# Editing a nanobody against a putative iron-only hydrogenase system regulator

A glycine sits on the face of a helix in the putative iron-only hydrogenase system regulator from the Terrabacteria group. Having no side chain, it leaves the helix backbone open to an approaching protein. This helix and a neighbouring strand form most of the site for the nanobody variants compared here.

Target sequence: MQSRVAVIGIIVEDPASVEALNELLHEFADIIIGRMGIPYHRRDISVISIAVDAPQDRTSALTGRIGALDGVSCRTAFSNLFFDAE

Starting nanobody: EVQLLESGGGEVQPGGSLRLSCAASGFISSNDLLSWYRQAPGKQREWVSYILGGGSTDYAESVKGRFTISRDNAKNTLYLQMSSLRAEDTAVYYCAKTRNVLTDNEEETGRAVWGQGTLVTVKP

The predicted pose of the binder on its target:
């Protein structure tokens, strides 16, 4: 199965969902190669960017579960490059 | 716009089996992620299982080995086969589409489509 690198841009509008999001990201820690978070208090949102390296199915499982969280949304951009899974 | 309708819930004895169905009206891409969630009284909604268009599946640990998710693309229908049911499986079960494929290289989430739910009761 081929792997793709992707960037997932996450906006958290409901602070009650932060703990659930963090637990979900921990569950998928094996594919996360980098993470940045910015609490943006001026607008009461959090901006989280993560980079992942995984088969597209695995990344899509993560983003699909993020999409089920109240007040959390994301957009995912996949690289055009495909790698052999190690 | 897609609408989802669950069916197949009901009462069952412990150790029994049920098959839930989720009929979709409207377009579902073969690449869309379809899922089952459940919510017991007084608890938060929890993820049960997903299936991807390529047939890849996964399950919450509490249901592994007892539940099987599947989809029939010709009928535009998602299924959850439940067996060895226990009292803790009592919940309203929801199907969901929680991911939108925009292009080959881009996805969007956070515009989940939910069904109305079907009640599963496992008798004490």
């Amino acid at each position: 199965m081929q792997s793709r690198v992707a960037v997932i841009g996450i906006i958290v509008e409901d602070p009650a969902s932060v703990e659930a999001l963090n637990e979900l990201l921990h569950e998928f820690a094996d594919i996360i190669i980098g993470r940045m978070g910015i609490p943006y208090h001026r607008r009461d949102i959090s901006v989280i960017s993560i980079a992942v390296d995984a088969p597209q199915d695995r990344t899509s499982a993560l983003t699909g579960r993020i999409g089920a969280l109240d007040g959390v949304s994301c957009r995912t951009a996949f690289s055009n490059l495909f790698f052999d899974a190690e | 716009e897609v609408q989802l309708l669950e069916s197949g819930g009901g009462e069952v004895q412990p150790g029994g089996s049920l098959r839930l169905s989720c009929a979709a009206s409207g377009f579902i891409s073969s690449n869309d992620l379809l899922s089952w969630y459940r919510q017991a009284p007084g608890k938060q909604r929890e993820w049960v299982s997903y299936i991807l268009g390529g047939g890849s599946t996964d399950y919450a640990e509490s249901v592994k080995g007892r539940f099987t998710i599947s989809r029939d693309n010709a009928k535009n229908t998602l299924y959850l086969q439940m067996s060895s049911l226990r009292a803790e499986d009592t919940a309203v079960y929801y199907c969901a589409k929680t991911r939108n494929v925009l292009t080959d290289n881009e996805e969007e989430t956070g515009r989940a489509v939910w069904g109305q739910g079907t009640l599963v009761t496992v008798k004490p």

All structures and all changes in binding described here are computed predictions, and none has been checked by experiment. Residues are numbered sequentially along each chain, without an antibody numbering scheme.

In the starting model, the binder's L33 and T98 rest against that glycine, target G64, while CDR3 runs along the target strand from C74 to F78. Each candidate is compared with the baseline, the best design up to that point.

## Candidate 1: T98K, R99H and N105S

The predicted effect of T98K, R99H and N105S, all in CDR3, is negative. In the baseline, T98 hydrogen-bonds to the backbone of target G64, R99 to target S60, and N105 to target R4 and N80. The candidate cannot be placed reliably on the target, so its contacts are unknown, and the loss cannot be assigned to any one edit.

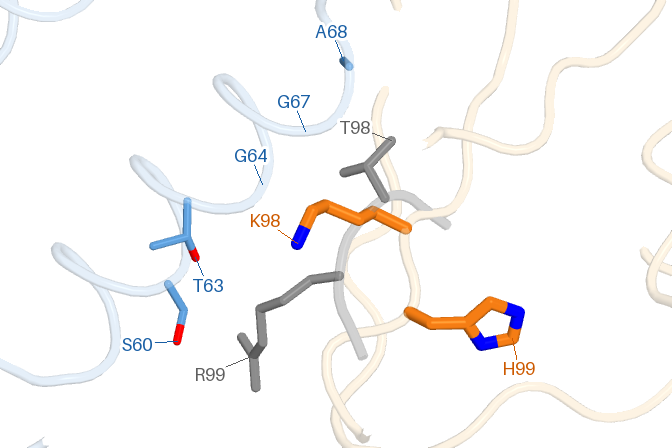
T98K and R99H are shown near target S60, G64 and A68, with old side chains in gray, new ones in orange and target residues in blue. Here and below, any dashes link polar atoms that lie close in one sampled model; the description keeps to bonds found in a majority of the models.

## Candidate 2: T98V

With T98V alone, the nanobody is predicted to bind more weakly. T98 lies against target G64, G67 and A68, and valine has nearly the same shape but lacks the hydroxyl. Losing the hydrogen bond to the G64 backbone is a plausible cause, although there is no dependable structure to confirm it.

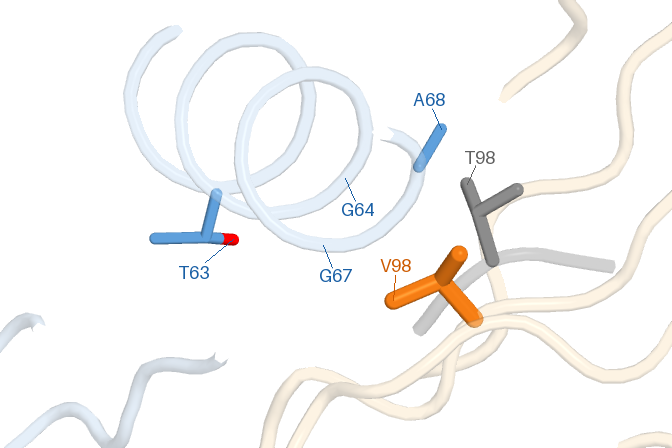
T98V is shown beside target T63, G64, G67 and A68.

## Candidate 3: R99E

R99E, a charge reversal in CDR3, has a positive predicted effect. The arginine hydrogen-bonds to target S60, whereas the glutamate makes no lasting contact with the target. Elsewhere, binder A112 gains a backbone hydrogen bond with target G67 and packing against A68, and binder L33 reaches target R65. The binder's T98, L102 and D104 lose contacts with target A68, R75 and R4, respectively.

The benefit may therefore be indirect, arising from how the loop settles. R99E enters the baseline.

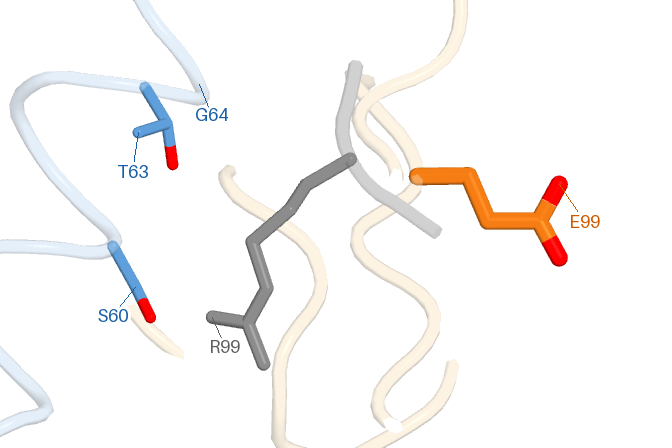
R99E is shown with target S60, T63 and G64.

## Candidate 4: L52Y, T98H and A112T

Combining L52Y, T98H and A112T gives a design predicted to bind much more weakly. In the baseline, L52 of CDR2 touches target D57, while T98 and A112 lie along the target helix from G64 to A68. All three replacements add bulk, so crowding is possible, but the candidate's position is uncertain and the edits cannot be separated.

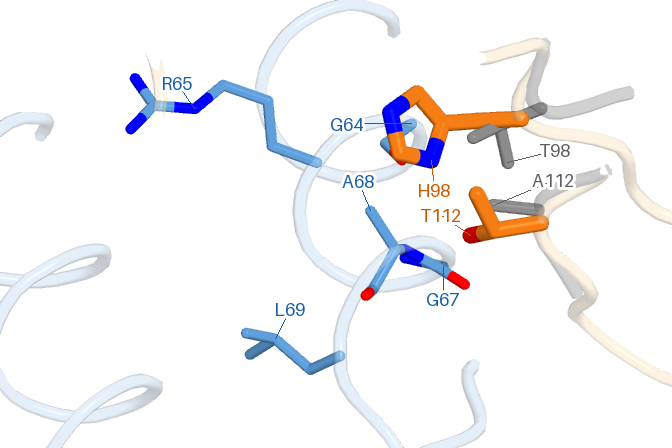
T98H and A112T are laid onto the baseline's pose, next to target G64, G67 and A68.

## Candidate 5: L102Y

The nanobody carrying L102Y is predicted to bind more tightly. Leucine at this CDR3 position contacts target F78. Tyrosine keeps that contact, extends to target Q56 and hydrogen-bonds to target R4. A ring with a polar tip seems well suited to a patch that mixes aromatic and polar side chains. L102Y is carried forward with R99E.

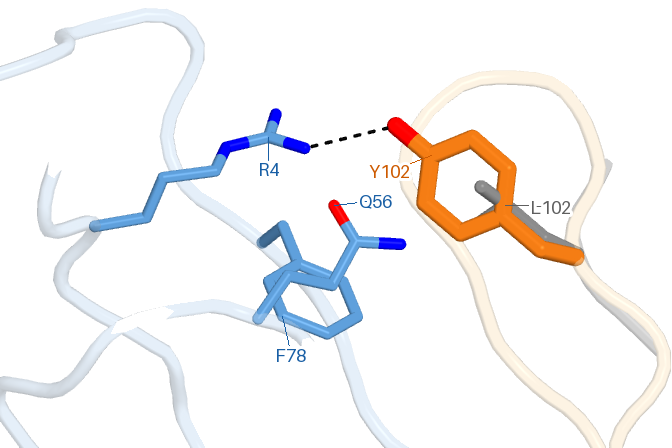
L102Y is shown among target R4, Q56 and F78.

## Candidate 6: E107D

For E107D, the predicted effect is strongly negative. Binder E107 links the two parts of the site: its backbone pairs with target T76 on the strand, and its side chain hydrogen-bonds to target S60 and T63 on the helix. Aspartate keeps the charge but is one methylene shorter. It may be unable to span the gap, though no reliable model of this complex emerges.

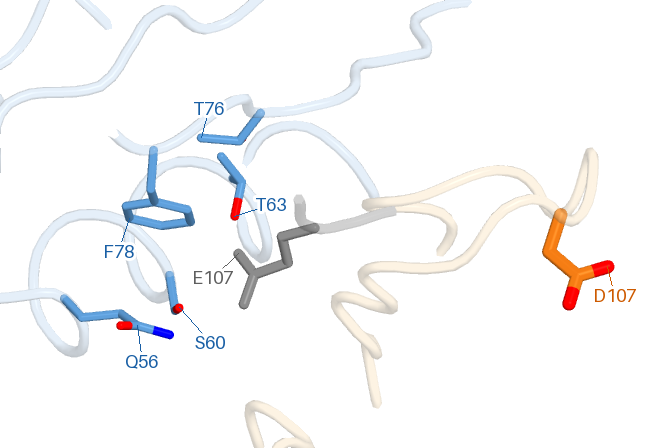
E107D is superimposed on the baseline's pose, near target S60, T63 and T76.

## Candidate 7: L33V

L33V leaves predicted binding essentially unchanged. In CDR1, leucine touches target A61, G64 and R65, while the smaller valine reaches only G64. Binder T98 also loses its contact with target G67, and binder S56 gains a hydrogen bond to target D57. Either these changes offset each other or covering G64 is enough. The baseline keeps leucine.

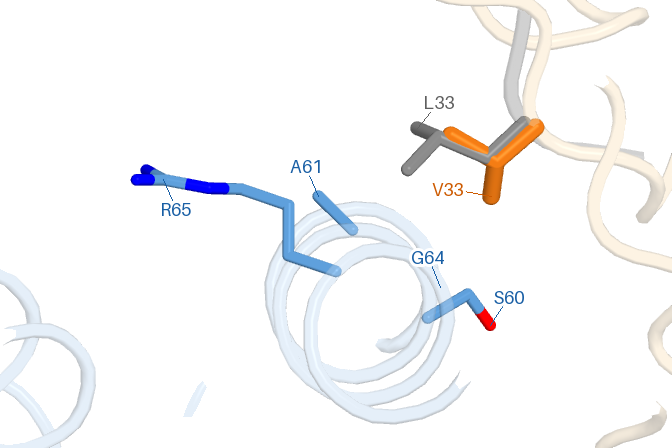
L33V is shown facing target A61, G64 and R65.

## Candidate 8: Y50F

The Y50F candidate is predicted to bind more weakly. Tyrosine in this CDR2 position lies against target A61 and R65, but phenylalanine retains only A61, and binder L33 loses R65 as well. New hydrogen bonds from binder S56 to target D57 and between the backbones of binder T109 and target C74 do not make up the difference. Reduced contact with R65 may explain the decline.

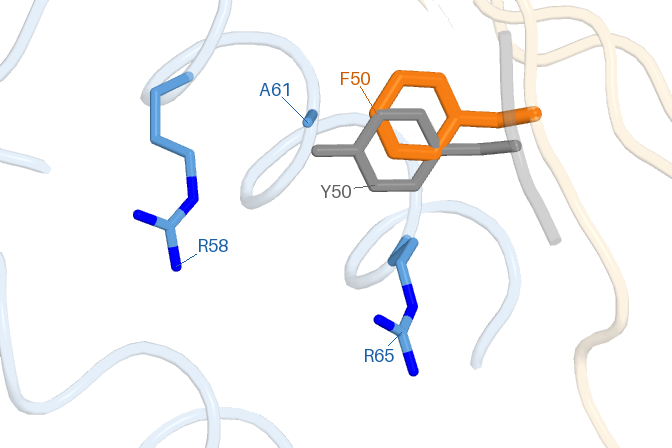
Y50F is shown with target R58, A61 and R65.

## Candidate 9: Y50L, N100E and E108R

Together, Y50L, N100E and E108R have a strongly positive predicted effect. Binder L50 touches both target A61 and R65, as tyrosine does and phenylalanine does not, which suggests that this packing matters more than an aromatic ring. In CDR3, N100E exchanges a hydrogen bond to the backbone of target S60 for packing against S60 and a hydrogen bond to target T63.

E108R gives up a salt bridge with target R75. The new arginine still lies against R75, but brings a like charge close to it, which would ordinarily be unfavorable. Meanwhile, binder L52 and S56 gain contacts with target S60 and D57, respectively. Binder L33 loses target R65, and binder T98 loses its hydrogen bond to target G64 and its contact with G67.

No single edit can take the credit, and not all need be helpful. All three enter the baseline.

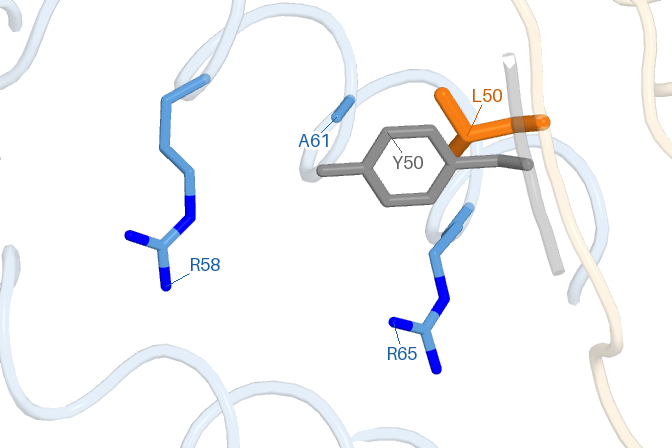
Y50L is shown with target R58, A61 and R65.

## Candidate 10: Y102I

Y102I has a negative predicted effect. Isoleucine only grazes target Q56, lacking tyrosine's hydrogen bond to target R4 and its packing against F78. Nearby contacts shift too, with binder N105 losing its packing against F78 and binder E107 gaining some. The shorter, branched side chain apparently cannot cover this patch.

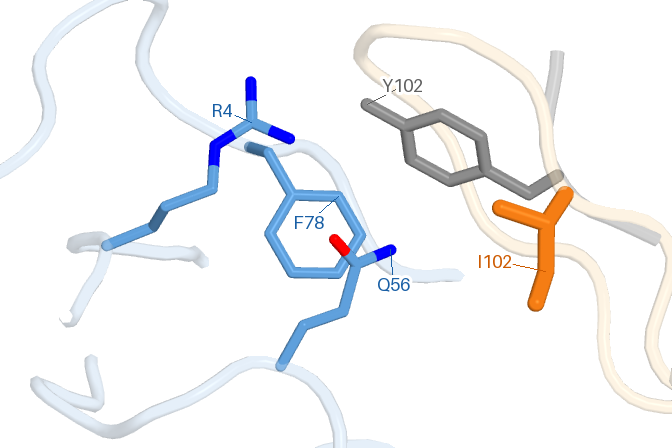
Y102I is shown among target R4, Q56 and F78.

## Candidate 11: L33N

With L33N, the design is predicted to bind far more weakly. The baseline leucine covers target G64, and the candidate has no trustworthy placement. Since valine is tolerated in an earlier baseline, polarity is a likelier problem than size: an amide is costly to bury without hydrogen-bond partners.

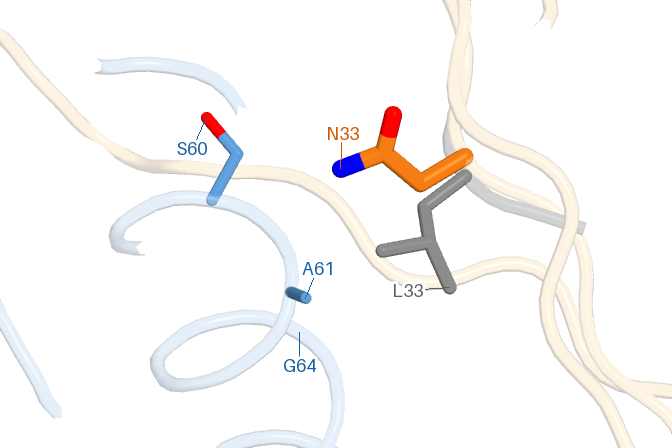
L33N is shown beside target S60, A61 and G64.

## Candidate 12: S56T, Y102L and E107I

The combined predicted effect of S56T, Y102L and E107I is negative. Binder T56 preserves serine's contacts with target D57. Binder L102 touches target Q56 but loses R4 and F78. Binder I107 keeps the backbone pairing with target T76 and trades the hydrogen bond to S60 for packing against S60, T76 and F78.

Binder N105 also loses its hydrogen bonds to target R4 and N80. A thinner polar network could account for the result, but the share of each edit is unknown.

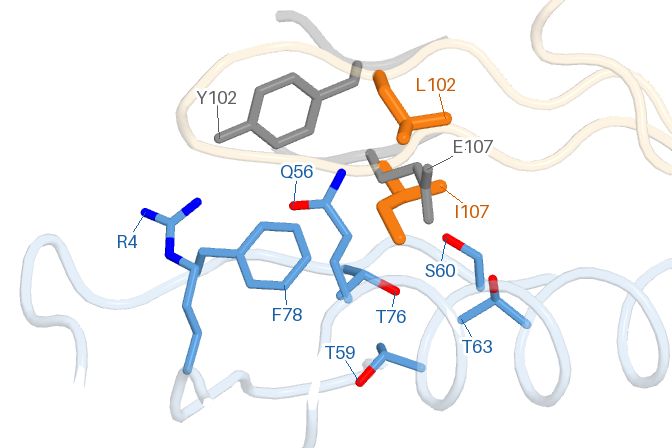
E107I and Y102L are shown with target R4, Q56, S60, T76 and F78.

## Candidate 13: A112R

A112R yields a nanobody predicted to bind much more weakly. The alanine sits against target A68, close enough for its backbone to hydrogen-bond with that of target G67. Arginine probably cannot fit at such short range, although its actual placement is unresolved.

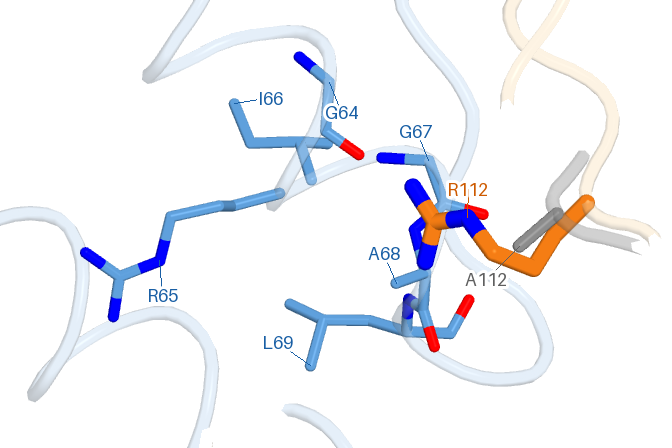
A112R is laid onto the baseline's pose, beside target G64 through L69.

## Candidate 14: Y102F, R108E and R111P

For Y102F, R108E and R111P together, the predicted effect is strongly negative. Y102F removes the hydroxyl suited to bonding with target R4, and R108E restores the residue that pairs with target R75 in earlier baselines. Binder R111 only brushes target G67 and D70 through V72, but proline would constrain the CDR3 backbone. With no reliable structure and no edit tested alone, the cause remains open.

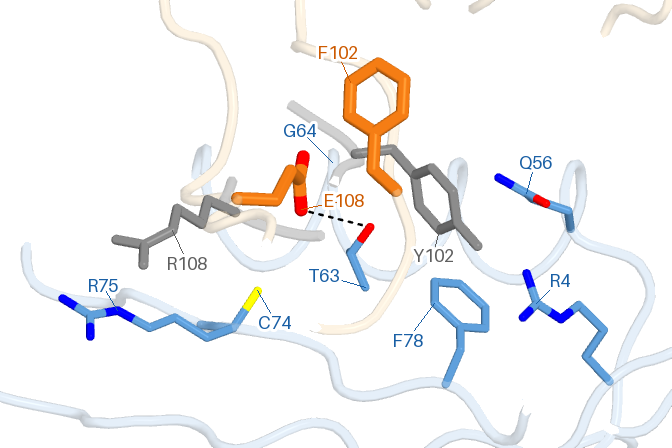
Y102F and R108E are shown with target R4, Q56, R75 and F78.

## Candidate 15: A112Q

The A112Q candidate is predicted to bind far more weakly. Whether the contacts with target G67 and A68 survive cannot be modelled with confidence. Glutamine is neutral yet fares as poorly as arginine, pointing to size more than charge. This also fits candidate 4, which includes A112T.

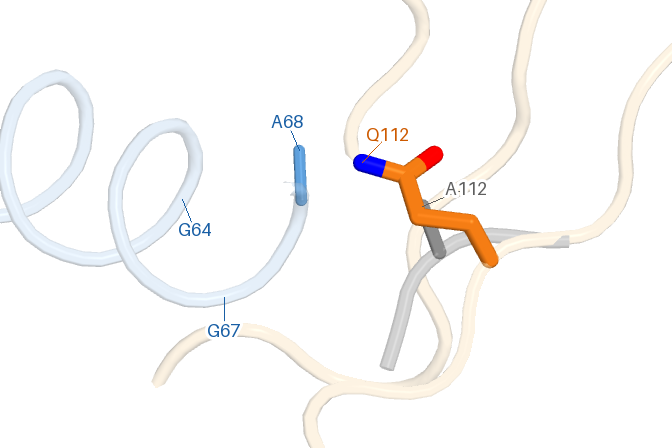
A112Q is shown near target G64, G67 and A68.

## Candidate 16: G110T

G110T has a large negative predicted effect. Binder G110 makes only glancing contact with target G67, so contacts alone do not explain the loss, and the candidate's geometry is uncertain. Threonine may crowd the helix or resist a backbone conformation that glycine adopts easily.

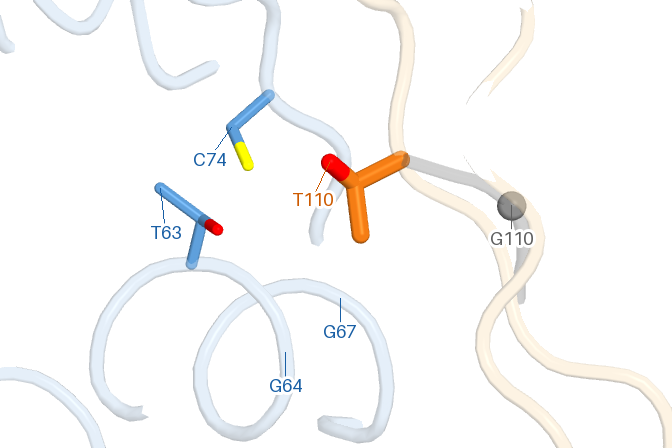
G110T is shown with target T63, G64, G67 and C74.

## Candidate 17: E107N

With E107N, the nanobody is predicted to bind much more weakly. Asparagine retains the backbone pairing with target T76 but loses the hydrogen bond to target S60. Binder E100 also loses its packing against S60, and binder Y102 its bond to target R4.

Both short polar replacements, aspartate and asparagine, thus carry large predicted penalties, suggesting that glutamate's reach matters. The milder decline in candidate 12 may reflect partial compensation by isoleucine's packing.

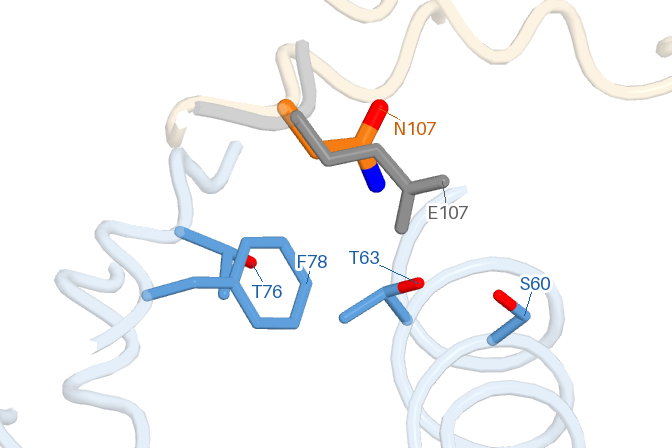
E107N is shown with target S60, T63, T76 and F78.

## The final design: Y50L, R99E, N100E, L102Y and E108R

Candidate 9 ranks best in the series. It carries these five edits, has a confidently modelled interface and is predicted to bind far more tightly than the starting nanobody.

Final sequence: EVQLLESGGGEVQPGGSLRLSCAASGFISSNDLLSWYRQAPGKQREWVSLILGGGSTDYAESVKGRFTISRDNAKNTLYLQMSSLRAEDTAVYYCAKTEEVYTDNEERTGRAVWGQGTLVTVKP

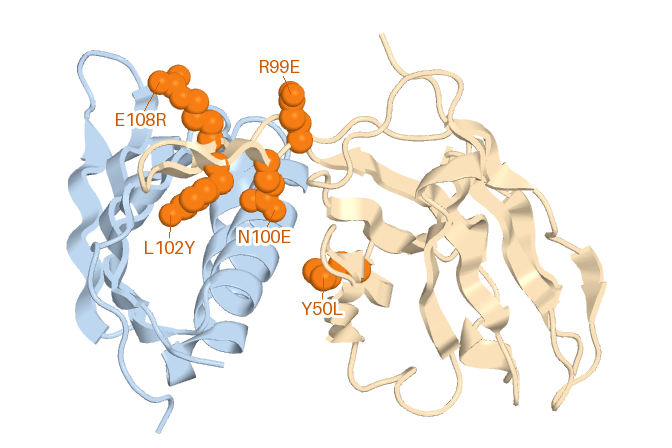
The whole final complex is shown with the target in pale blue, the binder in pale orange and the side chains that differ from the start as orange spheres.

## What this target wants from a binder

Along the target helix, the predictions favor a close, largely nonpolar fit. Binder position 33 suits leucine or valine over target G64, and position 50 suits a side chain that touches both target A61 and R65. Near target G67 and A68, the binder does best with the small G110 and A112, while its framework residues Y37 and W114 add packing against A68. Threonine is preferred to valine at binder position 98 in the starting design, although its hydrogen bond is absent from the final model.

Toward the strand, the predictions favor backbone pairing supported by polar side chains of sufficient reach. Binder E107 links target T76 to S60, binder Y102 joins packing against target F78 to a hydrogen bond with R4, and binder N105 bonds to target R4, F78 and N80. Glutamate is favored over arginine at binder position 99, apparently indirectly, whereas L50, E100 and R108 are supported only as a set.

The changes to avoid in the binder, according to the predictions, are added bulk at 110 or 112, a polar amide at 33, phenylalanine at 50, an aliphatic side chain at 102 and a shorter polar one at 107.